# Shaping a Helical Binder for Trichoplax Mediator Subunit 28

The target is subunit 28 of the Mediator of RNA polymerase II transcription, from Trichoplax.

Target sequence: MSENLIDQLEDNLKDCVNCIGKKLGEEDLKVVTDKFIECSQRVEDYFLKYGITQNKVKNITYGDVAQLKDELERKELLLKRNLDKLTEYQSTLDQLHQQDLTKWKE

Its binding site is a long, mostly helical surface where aliphatic and aromatic side chains mingle with several glutamates. An 86-residue minibinder lays two helices along it.

Starting binder sequence: MSKIEKEIEEYEELLEELLELLKINIELLKELMKNIIERNKADDEEKEEIDKKIDELVEKMLSILKDIKKVAKDMFKVIKKIQKNQ

Predicted starting complex, target first:
């Protein structure tokens, strides 16, 4: 079906060329010209619509990779937060240890 | 790059070429129509020069149509590749 659009475009162009020798009025020339333009627009619409659909498929595929990257980044942030807490606990334990040492000397 | 991403990219390049060819052909048709109208008003001497212009425009339009057919054929081939890989 869609391959027939190119055949229609060719036929409409041939109709425009055939008008040259027929001494048609301006109204008749406009009809033939508009038919070619309309057929050209249908060819454009067909291929544009297909392209839009394929861009949606491409964006969905890339969206999955981006989602995985976001999840990895979030897990890395959580790990960093836990490491910071462990460092803070270590510091608190060191302070308590120093307080115990000071009490023994008094 | 995945195989389907390359095929979609190829499709987009062909689409850009097709749209440009269609645009150029419409502009040539408008110029042809203008010359046909002018021919109807012209005297015999003017008609001869206008007919040379018309012949040139027709030759260009037929050449562009040949290019349109080639690009469209290539686009249908890419569509079939994409459909097979989906």
């Amino acid at each position: 079906m869609s391959e027939n659009l190119i055949d229609q475009l060719e036929d409409n162009l041939k109709d425009c060329v055939n008008c040259i020798g027929k001494k048609l009025g301006e109204e008749d020339l406009k009809v033939v010209t508009d038919k070619f333009i309309e057929c050209s627009q249908r060819v454009e619409d067909y291929f544009l619509k297909y392209g839009i659909t394929q861009n949606k498929v491409k964006n969905i595929t890339y969206g999955d990779v981006a989602q995985l990257k976001d999840e990895l980044e979030r897990k890395e942030l959580l790990l960093k937060r836990n490491l910071d807490k462990l460092t803070e606990y270590q510091s608190t334990l060191d302070q308590l240890h120093q307080q115990d040492l000071t009490k023994w000397k008094e | 790059m995945s195989k389907i991403e390359k095929e979609i990219e190829e499709y987009e390049e062909l689409l850009e070429e097709l749209l440009e060819l269609l645009k150029i052909n419409i502009e040539l048709l408008k110029e042809l129509m203008k010359n046909i109208i002018e021919r109807n008003k012209a005297d015999d001497e003017e008609k001869e020069e206008i007919d040379k212009k018309i012949d040139e425009l027709v030759e260009k339009m037929l050449s562009i149509l040949k290019d349109i057919k080639k690009v469209a054929k290539d686009m249908f081939k890419v569509i079939k590749k994409i459909q097979k890989n989906q």

Every structure and outcome here is a computed prediction, and none has been checked by experiment. Each mutant is made from, and compared with, the best design so far, which we call the template.

## Where the two helices meet the target

Problem: Classify the effect of I79F, in the binder's second helix, on predicted binding as increased, decreased or unchanged.

Solution: Decreased, by a large margin. Binder I79 rests against target Y50, but with phenylalanine there, the binder cannot be placed reliably. The site may be particular about side-chain shape, although there are no trustworthy new contacts to show it.

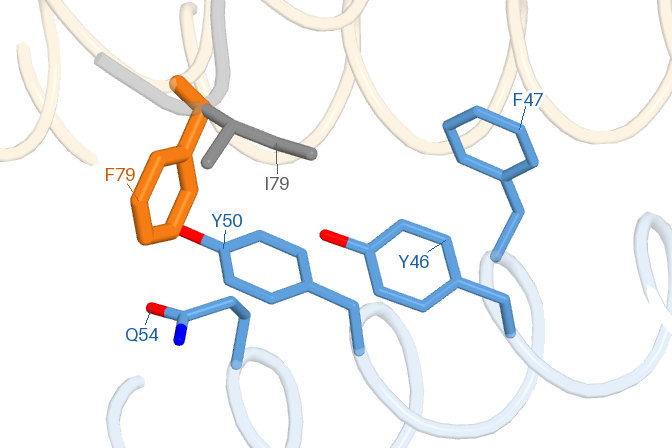
I79F laid onto the template's pose near target Y46, F47, Y50 and Q54, with the old side chain gray, the new one orange and target residues blue. The close-ups each come from a single predicted structure, whose polar contacts are dashed; the text goes by what most predictions agree on, which may be fewer bonds.

Problem: May I ask whether N25K, in the first helix, is bad news for binding?

Solution: Yes, the prediction is very bad news. Binder N25 only grazes target L13 and F36, and the lysine mutant has no dependable bound arrangement. Perhaps a long, positively charged side chain is hard to accommodate here.

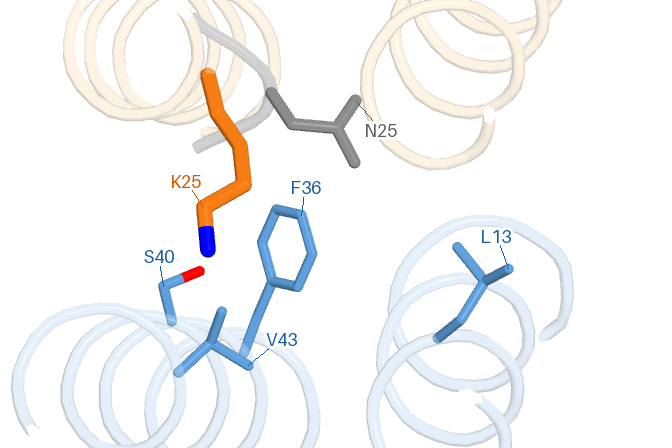
N25K with target L13, F36, S40 and V43.

Problem: Tell me whether I68L, in the second helix, affects binding.

Solution: It seems to: predicted binding weakens. Either side chain merely brushes target L9. Elsewhere, binder L19 and L22 gain contacts, but binder I26 and I54 lose target I37 and I20, respectively, and binder R39 approaches the like-charged target K23. The cost may come from these distant adjustments.

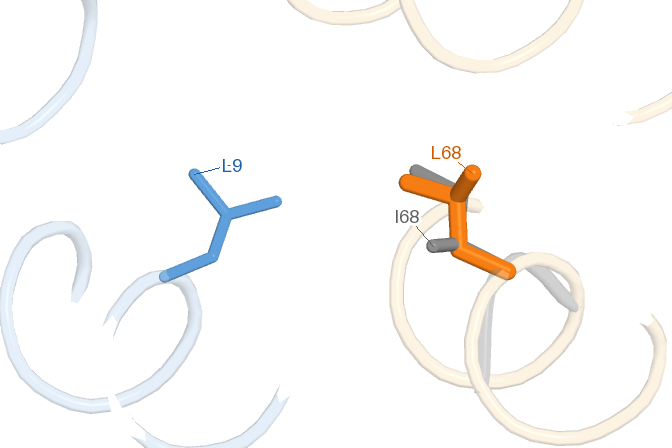
I68L beside target L9, with the template laid onto the new pose.

Problem: Would V58Y together with I79L, both in the second helix, hurt the binder's grip?

Solution: Yes, it is predicted to weaken binding greatly. In the template, V58 meets target V17 and I79 meets target Y50, while the mutant finds no convincing placement. Tyrosine adds bulk and leucine moves a branch point, and either could be responsible.

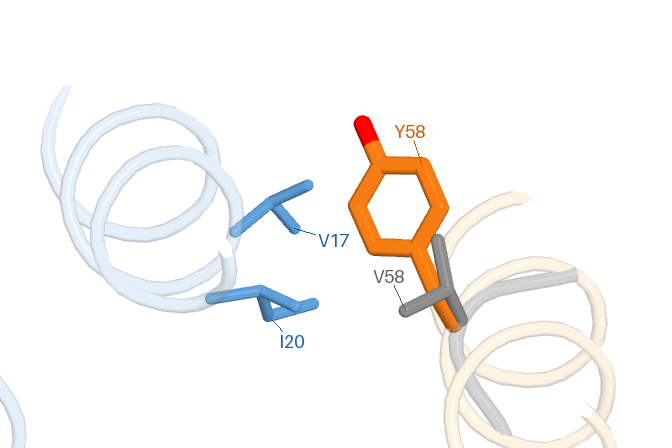
V58Y laid onto the template's pose beside target V17 and I20.

Problem: Is predicted binding increased, decreased or unchanged by L65M, in the second helix?

Solution: Increased. Methionine touches the same target residues as leucine: L9, E10 and L13. Its flexible, unbranched chain may settle more comfortably among them. Binder E12 also gains a hydrogen bond to target N55, while binder L15 loses target L48. L65M is carried forward into the template.

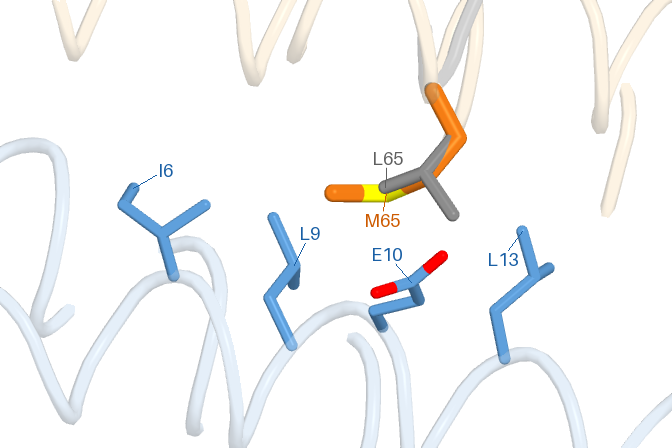
L65M among target I6, L9, E10 and L13, with the earlier binder laid onto the new pose.

## The first helix and its neighbours

Problem: Might I ask whether E5G, near the binder's N-terminus, is bad news for binding?

Solution: No, neither good nor bad: predicted binding is about the same. Binder E5 leans on target Y62, whereas glycine makes no lasting contact, and binder I8 picks up target K58. This peripheral glutamate looks dispensable, but the template keeps it.

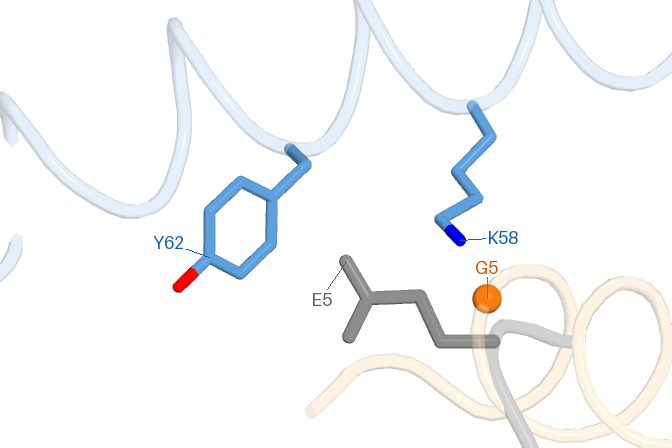
E5G with target K58 and Y62.

Problem: Tell me whether L22V, midway along the first helix, changes how the binder binds.

Solution: It seems to: modelled binding weakens. Binder L22 lightly touches target L9, S40, V43 and E44. Valine sits against E44, and the whole binder shifts. Binder L32 and L62 gain contacts, but binder L29 and M33 lose target C16, binder I37 loses target E26, and binder R39 nears the positive target K23. Leucine's length may help seat the helix.

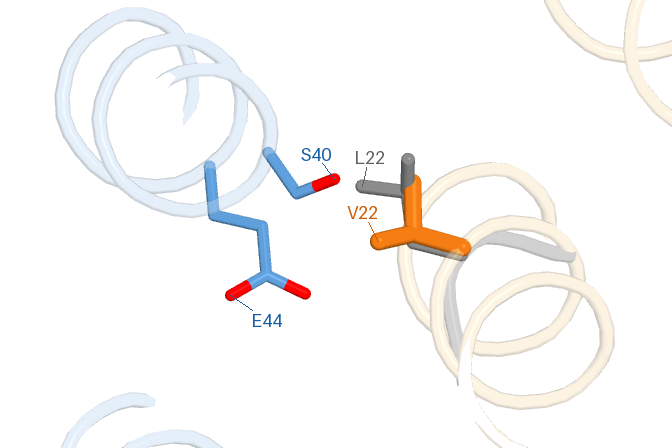
L22V near target S40 and E44, with the template laid onto the new pose.

Problem: Would the L15V mutant, also in the first helix, loosen the binder's hold?

Solution: Yes, it is expected to do so severely. Binder L15 lies against target F47, and with valine no reliable complex emerges. A shorter side chain may fail to reach the ring, and valine is also less inclined to form a helix.

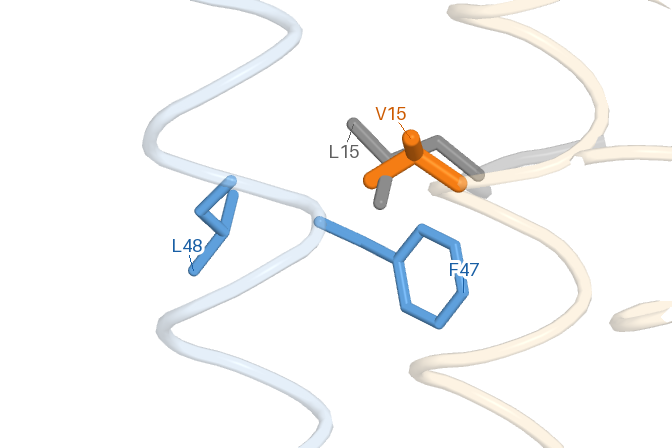
L15V laid onto the template's pose beside target F47 and L48.

Problem: Classify the joint effect of K41S, in the first helix, and I79L, in the second, as increased, decreased or unchanged binding.

Solution: Sharply decreased, in the prediction. Binder K41 has no persistent target partner, binder I79 meets target Y50, and the mutant's placement is uncertain. Every mutant altering I79 fares very badly, which casts suspicion on I79L, though it is never tested alone.

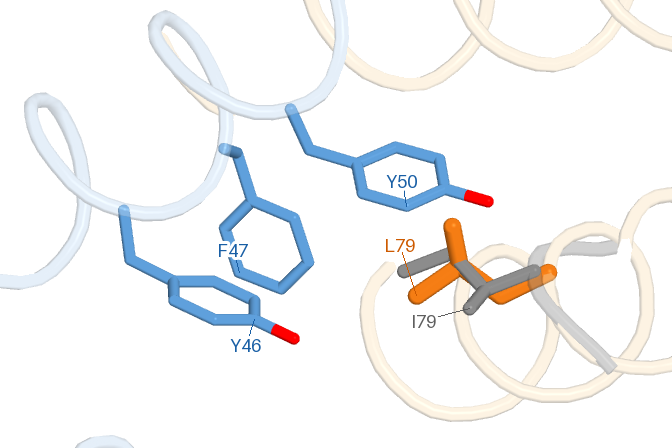
I79L laid onto the template's pose near target Y46, F47 and Y50.

Problem: If you don't mind my asking, is N25E in the first helix, with K47E in the second, bad news for binding?

Solution: No, it's good news: predicted binding improves. Binder N25 contacts target F36, and glutamate reaches target L13 as well. Binder position 47 stays clear of the target. Binder I26 gains target F36, binder L32 gains target I20, and binder R39 hydrogen-bonds to the backbone of I20.

Recall that lysine fares badly at position 25, so charge or shape may matter more than length alone. We cannot divide the credit between the substitutions, and both enter the template.

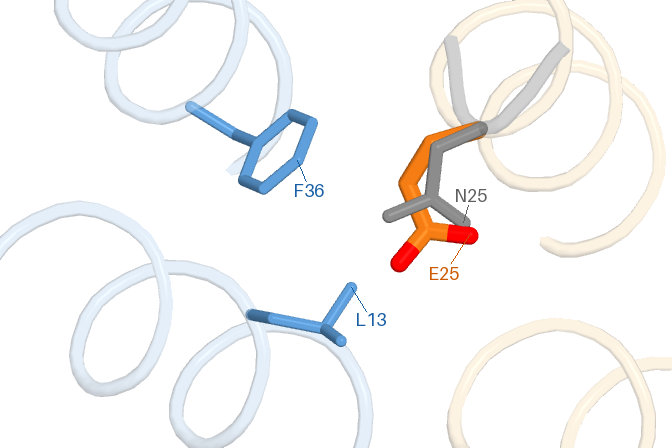
N25E with target L13 and F36.

Problem: Tell me whether I37R, late in the first helix, affects binding.

Solution: It appears to: computed binding weakens. Binder I37 touches target E26 and L29. Arginine forms a salt bridge with E26 but gives up L29. Binder N40 loses its hydrogen bond to the backbone of target L24 and binder E25 loses target L13, although binder I24 gains target Y89. The new charge pair apparently cannot repay these losses.

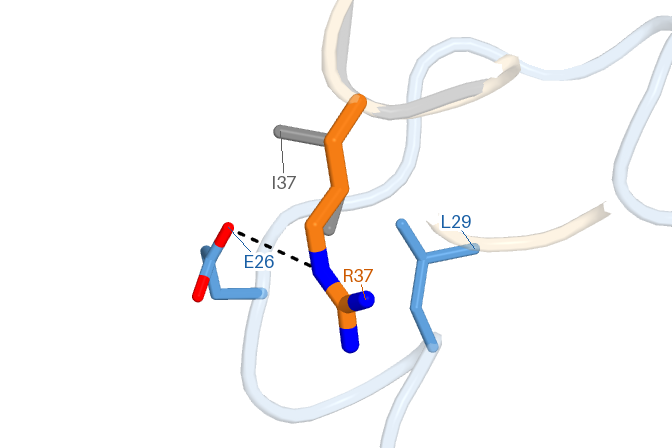
I37R near target E26 and L29, with the template laid onto the new pose.

Problem: Would M33K, one helical turn earlier, hurt the binder's grip?

Solution: Yes, it is predicted to weaken it. Binder M33 lies against target C16 and L29, and lysine keeps L29 but trades C16 for T33. Binder E25 and I26 also lose target L13 and F36, respectively. This largely nonpolar patch probably suits an uncharged side chain better.

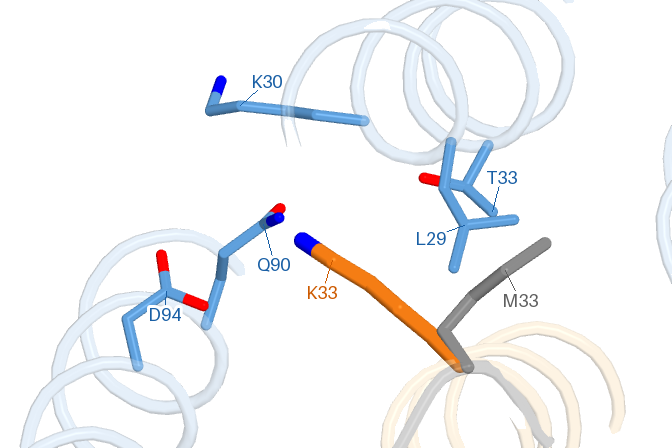
M33K near target L29, K30, T33, Q90 and D94, with the template laid onto the new pose.

## The face of the second helix

Problem: Classify the effect of L62W on predicted binding as increased, decreased or unchanged.

Solution: Increased. Binder L62 only skims target L13, whereas tryptophan spreads across target E10, L13, K14 and V17. Its broad ring plausibly covers both the hydrophobic residues and the carbon stems of the charged ones. Binder K69 regains target I6, while binder E25 loses target L13. L62W joins the template.

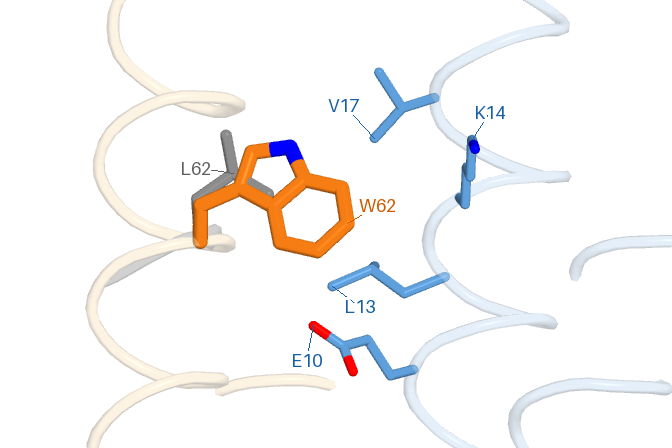
L62W with target E10, L13, K14 and V17.

Problem: May I ask whether M65I combined with I68F is bad news for binding?

Solution: Yes, predicted binding is weaker. Binder I68 hardly reaches target L9, while phenylalanine engages target I6, L9 and V43. However, isoleucine at binder position 65 keeps only target E10 and L13, losing L9, and binder W62 and K69 lose target E10 and I6, respectively. The ring may displace its neighbours, or isoleucine may fit less well, and this mutant cannot tell us which.

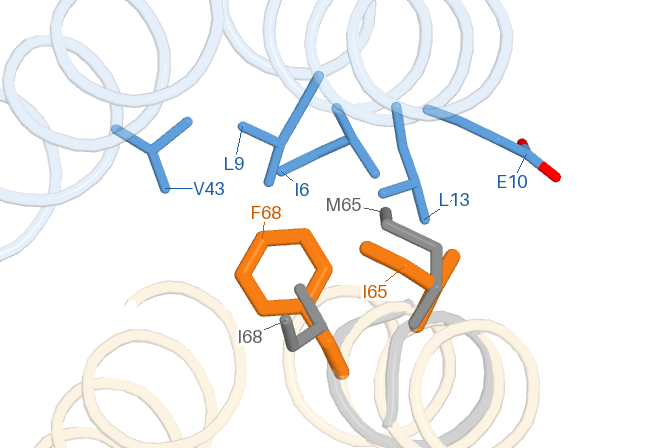
M65I and I68F among target I6, L9, E10, L13 and V43.

Problem: Tell me whether M75I makes a difference to binding.

Solution: It seems to: modelled binding weakens. Both side chains touch target F47, but binder F76 loses target Y46 and binder K69 loses target I6. Isoleucine branches close to the backbone and may nudge the helix where methionine can bend.

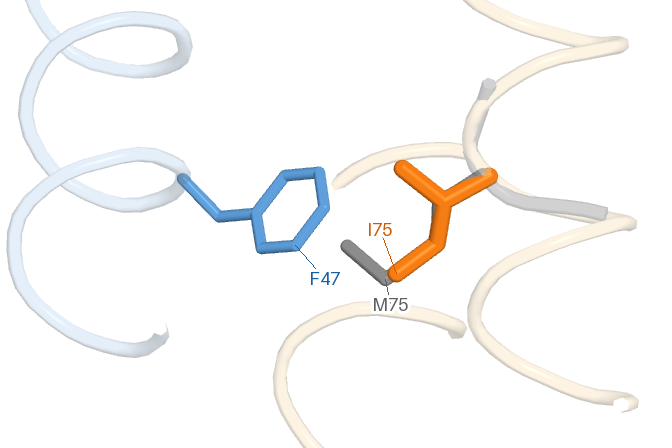
M75I beside target F47.

Problem: Would the F76L mutant hurt the binder's grip?

Solution: No, binding is expected to hold roughly steady. Binder F76 touches target S2, E3, Y46 and F47, and leucine keeps only the first two. Binder A72 now reaches target F47, which may compensate. The template retains F76.

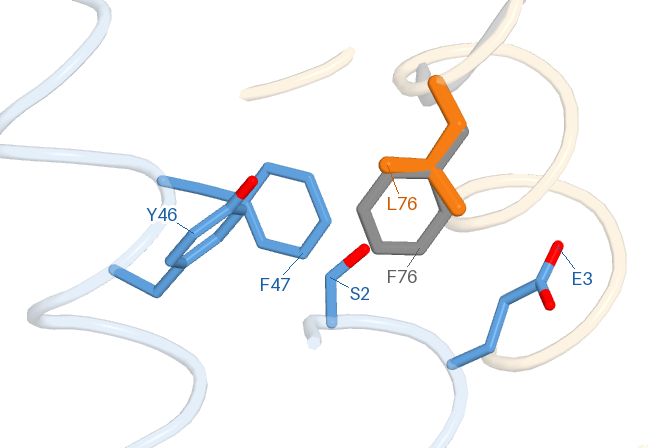
F76L with target S2, E3, Y46 and F47.

Problem: Does K69R together with I82L leave predicted binding increased, decreased or unchanged?

Solution: Essentially unchanged. Like lysine, arginine touches target I6 and forms a salt bridge with target E10, and it adds another with target D7. Either side chain at binder position 82 meets target Q54, and binder A72 gains target F47. The extra bridge may be worth little in competition with water. Neither substitution is kept.

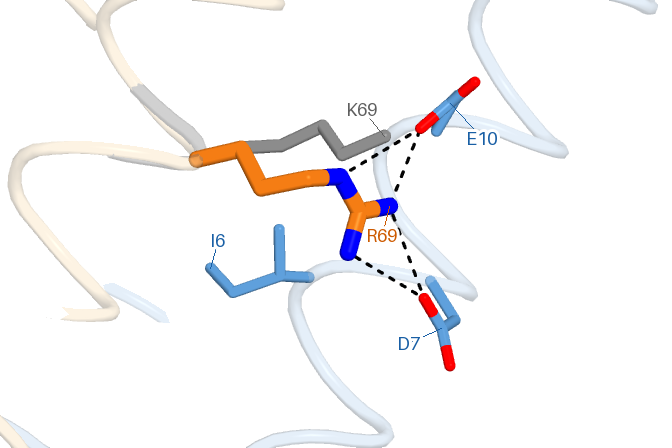
K69R near target I6, D7 and E10, with the template laid onto the new pose.

## The whole interface

The best design carries N25E, K47E, L62W and L65M. It is predicted to bind far better than the starting binder, and its interface is modelled with confidence.

Final binder sequence: MSKIEKEIEEYEELLEELLELLKIEIELLKELMKNIIERNKADDEEEEEIDKKIDELVEKMWSIMKDIKKVAKDMFKVIKKIQKNQ

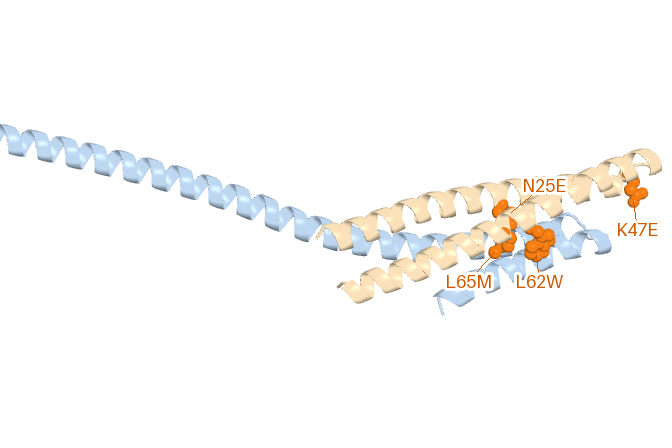
The final complex, with the target pale blue, the binder pale orange and side chains that differ from the start as orange spheres.

So what does this target want? The predictions favor a long hydrophobic face spanning both binder helices. Over the target's stretch from L9 to V17, they favor broad tryptophan at binder position 62 and flexible methionine at 65. Around target F47 and Y50, they favor keeping binder L15, M75 and I79, and near target L29, the nonpolar binder M33 and I37. Glutamates at binder positions 25 and 47 are favored as a pair, while positions 5 and 76 tolerate the smaller side chains tried.

The predictions argue against shortening binder L15 or L22 to valine, putting positive charge at positions 25, 33 or 37, and assuming that similar hydrophobic residues are interchangeable at 68, 75 or 79. A new contact tends to be favored only when the surrounding packing largely survives.